Student: How does a binder grip a surface where greasy side chains lie right beside charged ones? That is the problem at this site on a bacterial microcompartment protein.

The target sequence is: MTQEALGMIETRGLVGSIEAADAMVKAANVTLVGQRLTGGGLVTVMVRGDVGAVKAAVDAGTAAATRVGEVISTHVIPRPHTDTETILPSPQGGRTENVSISQD

The starting minibinder, 63 residues long, is: SAKELFREILEKKKENGPDFFAKLGILADTYEEFLAQQEEYVREGYLSEEEREAALEFFLENR

Computed backbone of the complex, before any changes:
């Protein structure tokens, strides 16, 4: 199972978020995660899937939502890779640097 | 109008199933929850009153 990207579309109002969600799940192989009410009448709808699918979904969702309302922002967060996490994240400041740091 | 647009949107999204609506806050487990959600959405600016009417009609027709 590959890691999933996260796609988000923030709209003013629920009508746009609903239209965006529908277009996203129909345009690509993504799963609707849900929505978050971010205050001030703003709604963020989120999907997950492969990064390419999520990017395609967000593009389609943005277009659809724009036809019925206002899109405030969009974001795509790719999945972190898993094969190169061997470096210490806070060199230093701090020194406990080993080439074989195994944090995570 | 806004009511008619939202009704059309909701009706066309019916094929997505109830989980779709529940995740988007326009289909709740109970009628009471749904009413409370929709009233809050209008107060907070997430829906207009016309859009709330559309959602309520859709919920009642598809309960």
């Amino acid at each position: 199972m590959t890691q999933e990207a996260l796609g988000m579309i923030e709209t003013r109002g629920l009508v746009g978020s609903i239209e965006a969600a529908d277009a996203m799940v129909k345009a690509a192989n993504v799963t609707l995660v849900g929505q978050r009410l971010t205050g001030g009448g703003l709604v963020t709808v989120m999907v997950r899937g492969d990064v390419g699918a999520v990017k395609a979904a967000v593009d389609a969702g943005t277009a659809a939502a724009t036809r019925v309302g206002e899109v405030i922002s969009t974001h795509v967060i790719p999945r972190p890779h898993t094969d190169t996490e061997t470096i210490l994240p806070s060199p230093q400041g701090g020194r406990t640097e080993n080439v074989s740091i195994s944090q995570d | 109008s806004a009511k008619e647009l939202f009704r059309e949107i909701l009706e066309k999204k019916k094929e997505n199933g109830p989980d779709f609506f529940a995740k988007l806050g326009i289909l709740a487990d109970t009628y009471e929850e749904f009413l409370a959600q929709q009233e809050e959405y209008v107060r907070e600016g997430y829906l207009s009153e016309e859009e709330r009417e559309a959602a309520l009609e859709f919920f009642l027709e598809n309960r």

Tutor: It has to cover the nonpolar patches while leaving the charges with partners or water. Every structure and binding change here is computed, not measured. Each step is compared with the baseline, the best design so far.

Student: In the binder's first helix, Phe6 rests on target Val15 and Ile18. Would Phe6Arg be a gain or a loss for binding?

Tutor: A large predicted loss. Arginine has no reliable modelled placement, but a charge probably suits this greasy patch poorly.

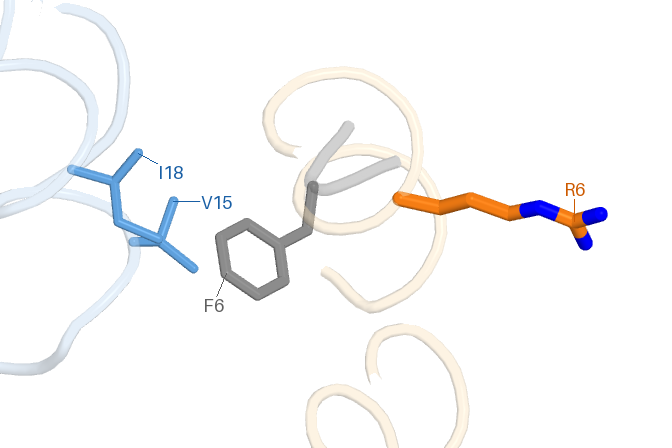
Phe6Arg near target Val15 and Ile18, with the old side chain gray, the new one orange and target residues blue. The close-ups each come from a single predicted structure, whose polar contacts are dashed; the text counts only contacts that most of the models share.

Student: Binder Lys13, on the same helix, forms salt bridges with target Glu19 and Asp22. Is binding impaired by Lys13Ala?

Tutor: Not at all; predicted binding is greatly enhanced, and this becomes the baseline. Alanine sits against Asp22, while binder Lys12 picks up a salt bridge to Glu19 and a backbone hydrogen bond to target Lys26. Perhaps removing one of two adjacent lysines lets the other pair more comfortably.

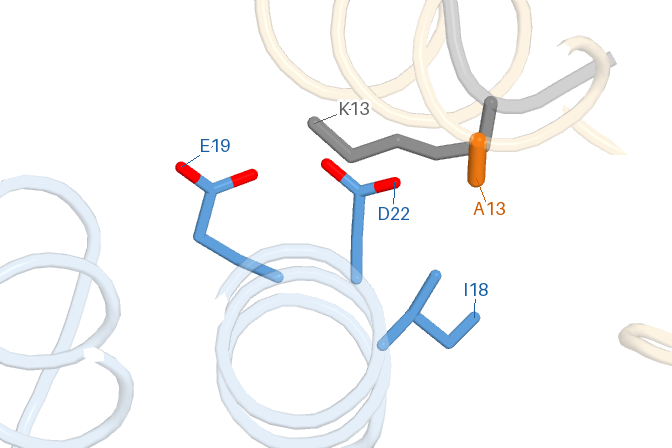
Lys13Ala near target Ile18, Glu19 and Asp22.

Student: In the binder's second helix, Leu24 touches target Ala21, Leu32 and Gln35. Does Leu24Asn weaken or strengthen the association?

Tutor: It weakens it in the model. Asparagine keeps a backbone hydrogen bond to Gln35 but trades that packing for target Ile18. A short polar group probably fills this largely nonpolar hollow badly.

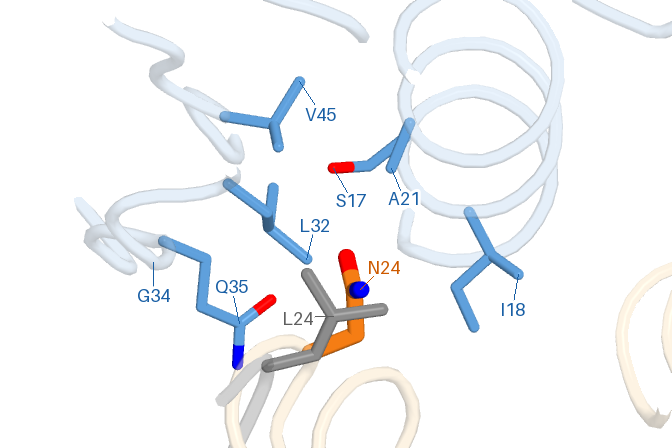
Leu24Asn among target Ile18, Ala21, Leu32 and Gln35.

Student: Tyr46, in a binder loop, lies against target Leu14, Leu37, Gly41, Leu42 and Val43, and hydrogen-bonds to the Gly39 backbone. How does Tyr46Ser change affinity?

Tutor: It is predicted to lower it. Serine retains only the Gly41 contact and a backbone bond to Leu14. It seems too short to replace the ring or its distant hydroxyl.

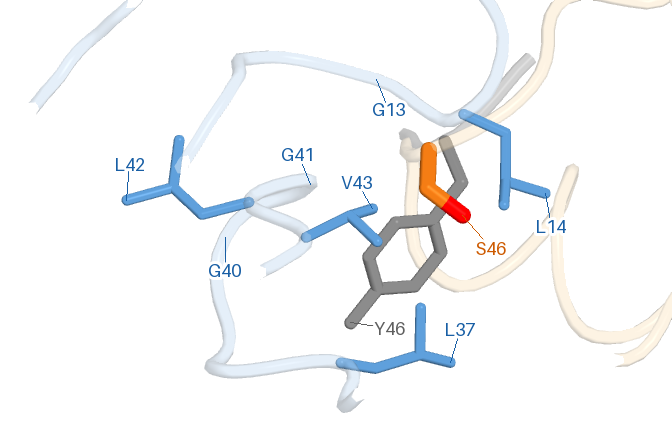
Tyr46Ser with target Leu14, Leu37, Gly41, Leu42 and Val43.

Student: Binder Lys12 now pairs with target Glu19 and Asp22. Could Lys12Arg cost the binder some grip?

Tutor: No, the computed grip stays about the same, and the baseline keeps lysine. Arginine loses the Asp22 bridge but holds the one to Glu19 and the backbone bond to target Lys26, which may be enough.

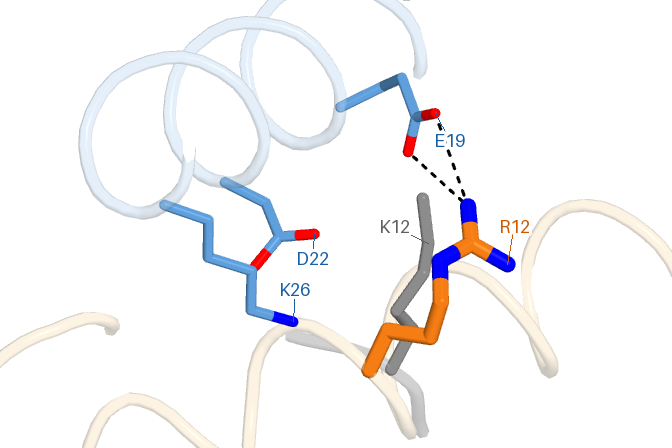
Lys12Arg beside target Glu19, Asp22 and Lys26.

Student: Asn16, in the binder's first helix, hydrogen-bonds to target Asp22. Would Asn16Tyr be a gain or a loss?

Tutor: A large loss, by prediction. Tyrosine still bonds to Asp22 and adds packing against it and target Val25 and Lys26, but binder Lys12 and Glu15 lose their polar links to Lys26. The ring may crowd out its neighbours.

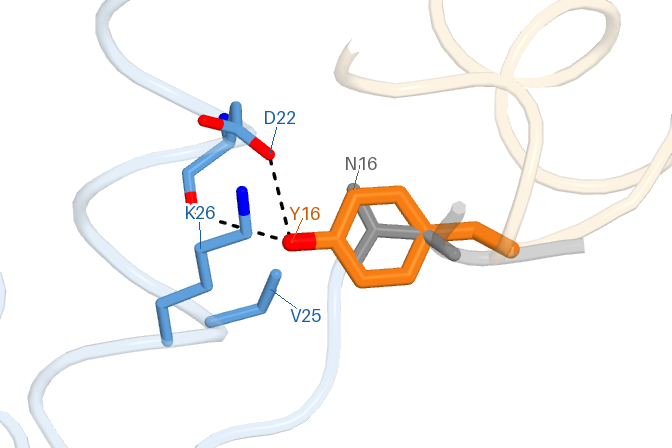
Asn16Tyr beside target Asp22, Val25 and Lys26.

Student: Lys23, in the binder's second helix, touches target Leu32 and hydrogen-bonds to its backbone. Is binding impaired by Lys23Leu?

Tutor: Yes, modelled binding is impaired. Leucine contacts target Leu32 and Gly34, but its side chain cannot donate that hydrogen bond, which is the likely cost.

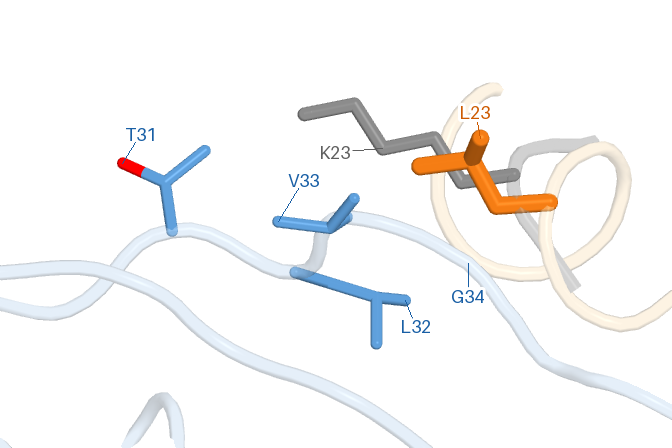
Lys23Leu alongside target Thr31, Leu32, Val33 and Gly34.

Student: On that same binder helix, Phe20 covers target Ala21, Asp22, Val25 and Leu32. Does Phe20Tyr weaken or strengthen the association?

Tutor: It is expected to weaken it. Tyrosine hydrogen-bonds to the target backbone at Ile18 and Asp22 but leaves Val25. Those bonds may not repay the cost of taking a hydroxyl out of water.

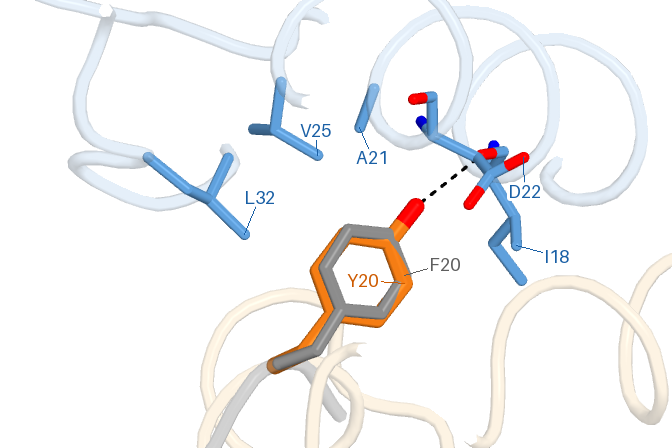
Phe20Tyr among target Ile18, Ala21, Asp22, Val25 and Leu32.

Student: Glu44, in the binder's third helix, only grazes target Gly40 and Gly41. How does Glu44Gly change affinity?

Tutor: It lowers the predicted affinity. Glycine makes just as little contact, so the interface doesn't explain this. Its flexibility might destabilize the helix.

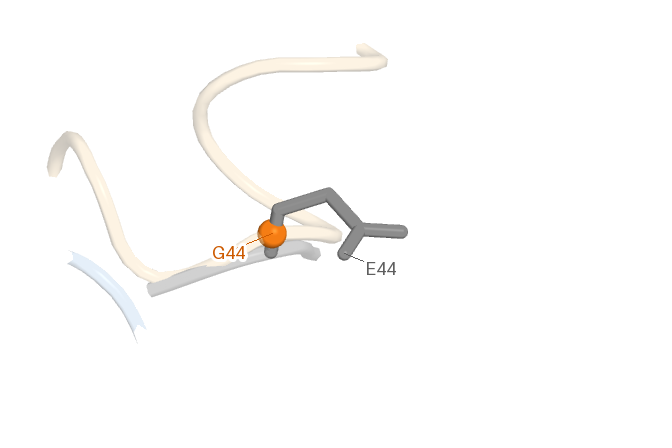
Glu44Gly, with no target residue near enough to be drawn.

Student: Back to binder Leu24, against target Ala21, Leu32 and Gln35. Could Leu24Met loosen the grip?

Tutor: No, the modelled grip is much as before, so leucine stays. Methionine keeps those contacts and also reaches target Ser17, Ile18 and Val45. Either nonpolar chain apparently fits, and touching more residues brings no clear benefit.

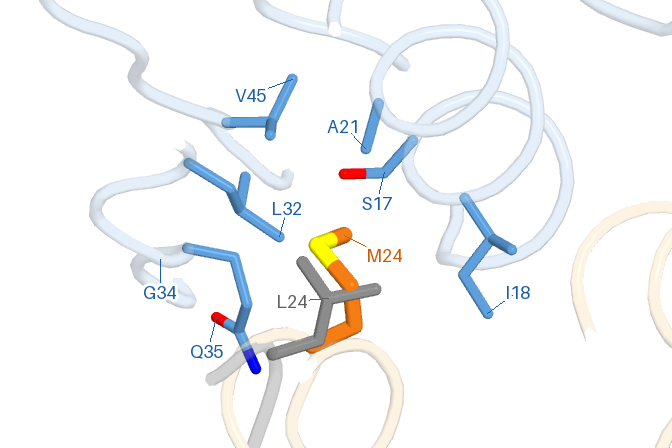
Leu24Met among target Ser17, Ile18, Ala21, Leu32, Gln35 and Val45.

Student: Binder Asn16 has its hydrogen bond to target Asp22. Would Asn16Arg be a gain or a loss?

Tutor: A computed loss. Arginine forms a salt bridge with Asp22 and touches target Val25. However, target Lys26 loses its links to binder Lys12 and Glu15 and ends up near the positive charge of Lys12. That disruption probably outweighs the new pair.

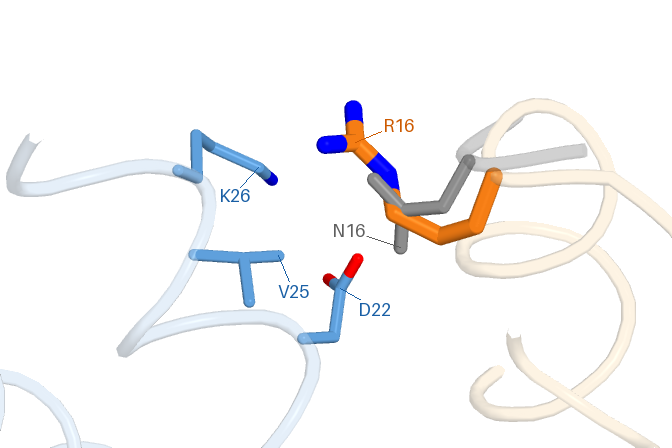
Asn16Arg with target Asp22, Val25 and Lys26.

Student: Ile9, in the binder's first helix, meets target Ile18, Glu19 and Val68. Is binding impaired by Ile9Tyr?

Tutor: Yes, severely, in the prediction. Tyrosine keeps Val68 and reaches target Val15 but gives up Ile18 and Glu19. The long ring may not fit where a compact branched chain does.

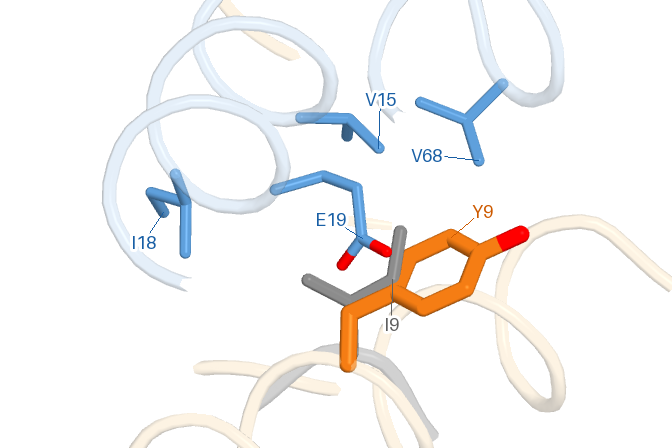
Ile9Tyr near target Val15, Ile18, Glu19 and Val68.

Student: With binder Leu24 still on target Ala21, Leu32 and Gln35, does Leu24Tyr weaken or strengthen the association?

Tutor: It weakens the predicted association. Tyrosine still touches Gln35 but lies against target Leu14, Ser17 and Ile18, losing Ala21, Leu32 and the backbone bond to Gln35. Together with asparagine and methionine, this suggests a hollow suited to medium-sized nonpolar chains.

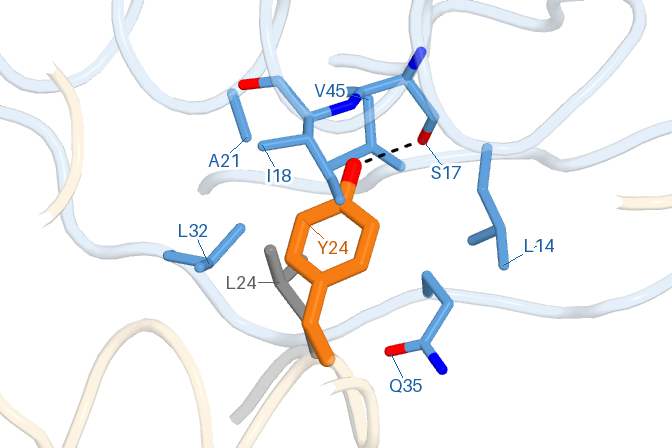
Leu24Tyr among target Leu14, Ser17, Ile18, Ala21, Leu32 and Gln35.

Student: Binder Lys23 offers target Leu32 both packing and a hydrogen bond. How does Lys23Ala change affinity?

Tutor: The model has it falling. Alanine still touches Leu32 but lacks the bond. Leucine shares that defect despite its greater size, which points to lysine's amino group as the useful part.

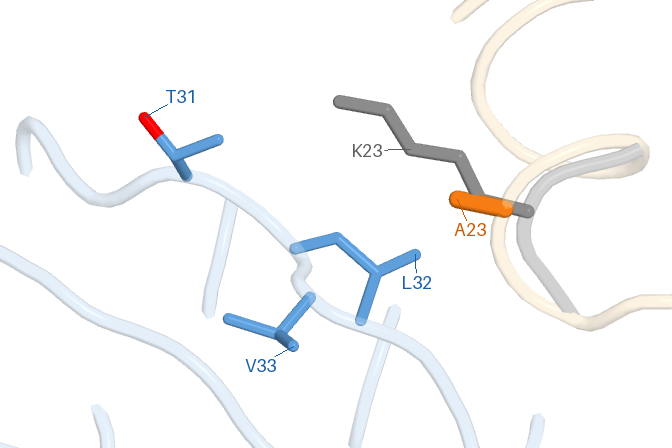
Lys23Ala alongside target Thr31, Leu32 and Val33.

Student: Binder Phe6 spans target Val15 and Ile18. Could Phe6Leu cost some grip?

Tutor: Yes, the predicted grip loosens. Leucine reaches only Val15, although binder Leu10 and Leu24 now touch Ile18. Being greasy seems insufficient here, and the ring's breadth probably matters.

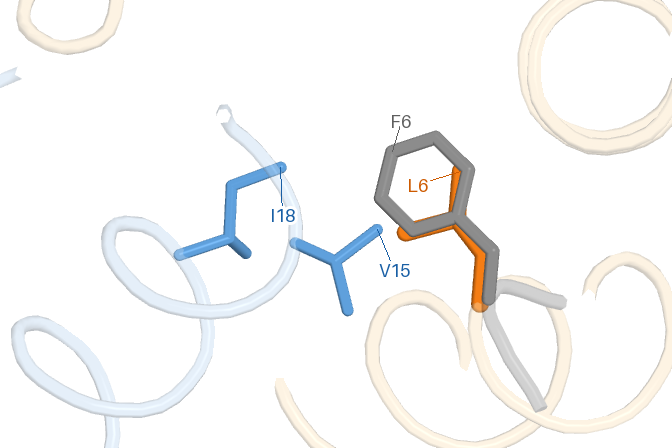
Phe6Leu beside target Val15 and Ile18.

Student: Where binder Asn16 bonds to target Asp22, would Asn16Glu be a gain or a loss?

Tutor: A loss in the model. Glutamate touches target Val25 and Lys26, but replaces the hydrogen bond with a negative charge beside Asp22. Repulsion is plausible, and tyrosine, arginine and glutamate may all be too long for this spot.

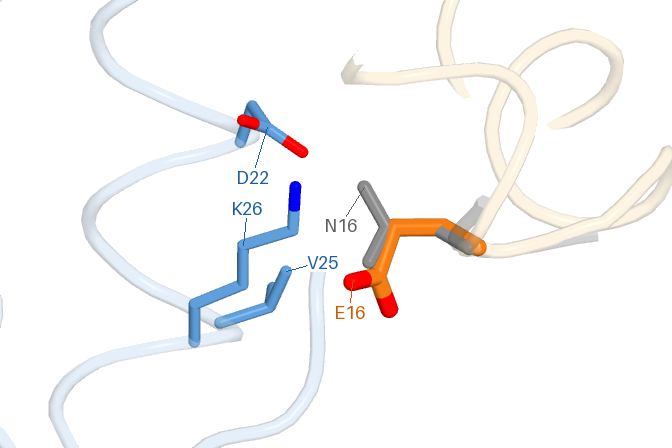
Asn16Glu near target Asp22, Val25 and Lys26.

Student: Binder Phe20 lies over target Ala21, Asp22, Val25 and Leu32. Is binding impaired by Phe20Ile?

Tutor: No, predicted binding is roughly preserved, and the baseline stands. Isoleucine keeps Ala21 and Leu32, so nonpolar cover there, without tyrosine's hydroxyl, may be what counts. Binder Lys23 also loses its hydrogen bond to Leu32, a caution against treating that bond as essential.

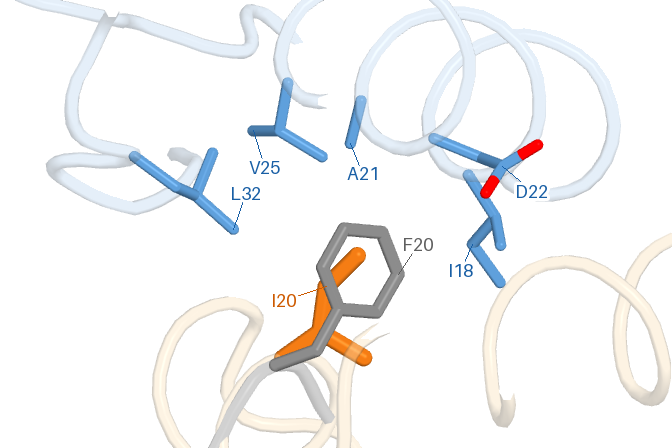
Phe20Ile among target Ala21, Asp22, Val25 and Leu32.

Student: Leu47, in a binder loop, leans on target Leu14. Does Leu47Met weaken or strengthen the association?

Tutor: It weakens it, as computed. Methionine hardly reaches Leu14, suggesting that leucine's branched shape fits more snugly.

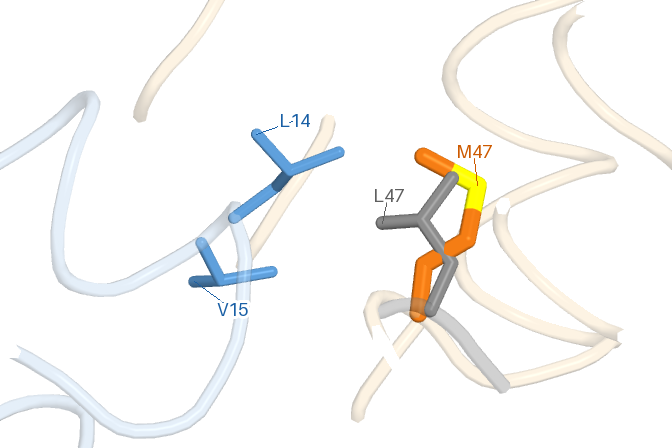
Leu47Met near target Leu14 and Val15.

Student: Binder Ile26, in the loop after the second helix, touches target Ile18. How does Ile26Met change affinity?

Tutor: It is predicted to raise it, and the swap joins the baseline. Methionine still touches Ile18, a contact that binder Leu24 gains and binder Ile9 loses, while binder Glu15 settles against target Lys26. A flexible chain may ease the surrounding packing, though the contacts give no clear explanation.

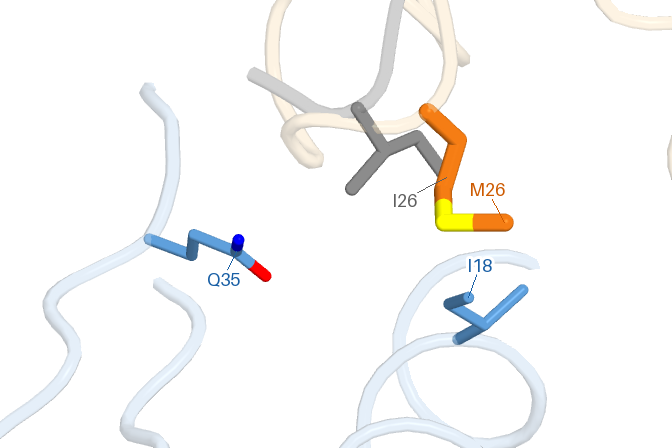
Ile26Met beside target Ile18 and Gln35.

Student: Which design comes out best overall?

Tutor: The one carrying Lys13Ala and Ile26Met. Its predicted binding is far better than the starting design's, and its interface is modelled with confidence.

Its sequence is: SAKELFREILEKAKENGPDFFAKLGMLADTYEEFLAQQEEYVREGYLSEEEREAALEFFLENR

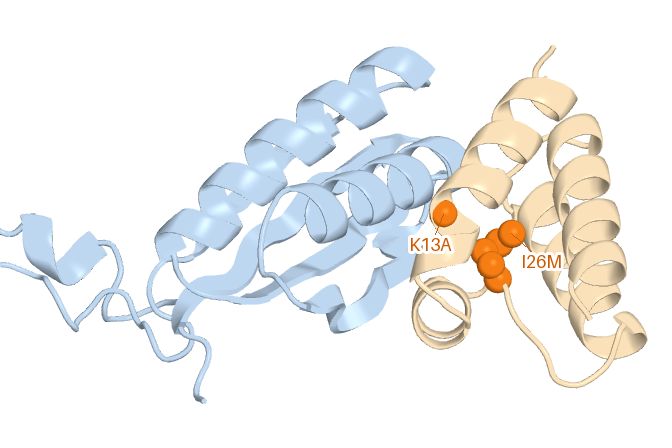
The final complex, with the target pale blue, the binder pale orange, and the Lys13Ala and Ile26Met side chains as orange spheres.

Student: So what does this target want from a binder?

Tutor: The predictions favor well-fitted nonpolar cover. That means binder Phe6 over target Val15 and Ile18, compact binder Ile9 by target Val68, and flexible binder Met26 on target Ile18. Against target Ala21 and Leu32, they accept phenylalanine or isoleucine at binder position 20, and leucine or methionine at 24. Around target Leu14, they favor the large ring of binder Tyr46 and the branched chain of binder Leu47.

Facing target Glu19, Asp22 and Lys26, they favor a binder with lysine or arginine at 12, small alanine at 13 and short, neutral asparagine at 16. They also prefer binder Lys23, which can hydrogen-bond to the target's strand backbone.

The swaps to avoid in the binder, by these predictions, are a charge or a smaller chain at 6, tyrosine at 9, 20 or 24, a short polar chain at 24 or 46, and bulky or charged residues at 16. Leucine or alanine at 23, glycine at 44 and methionine at 47 are disfavored too. Above all, the predictions favor side chains that fit with their neighbours over those that merely add contacts.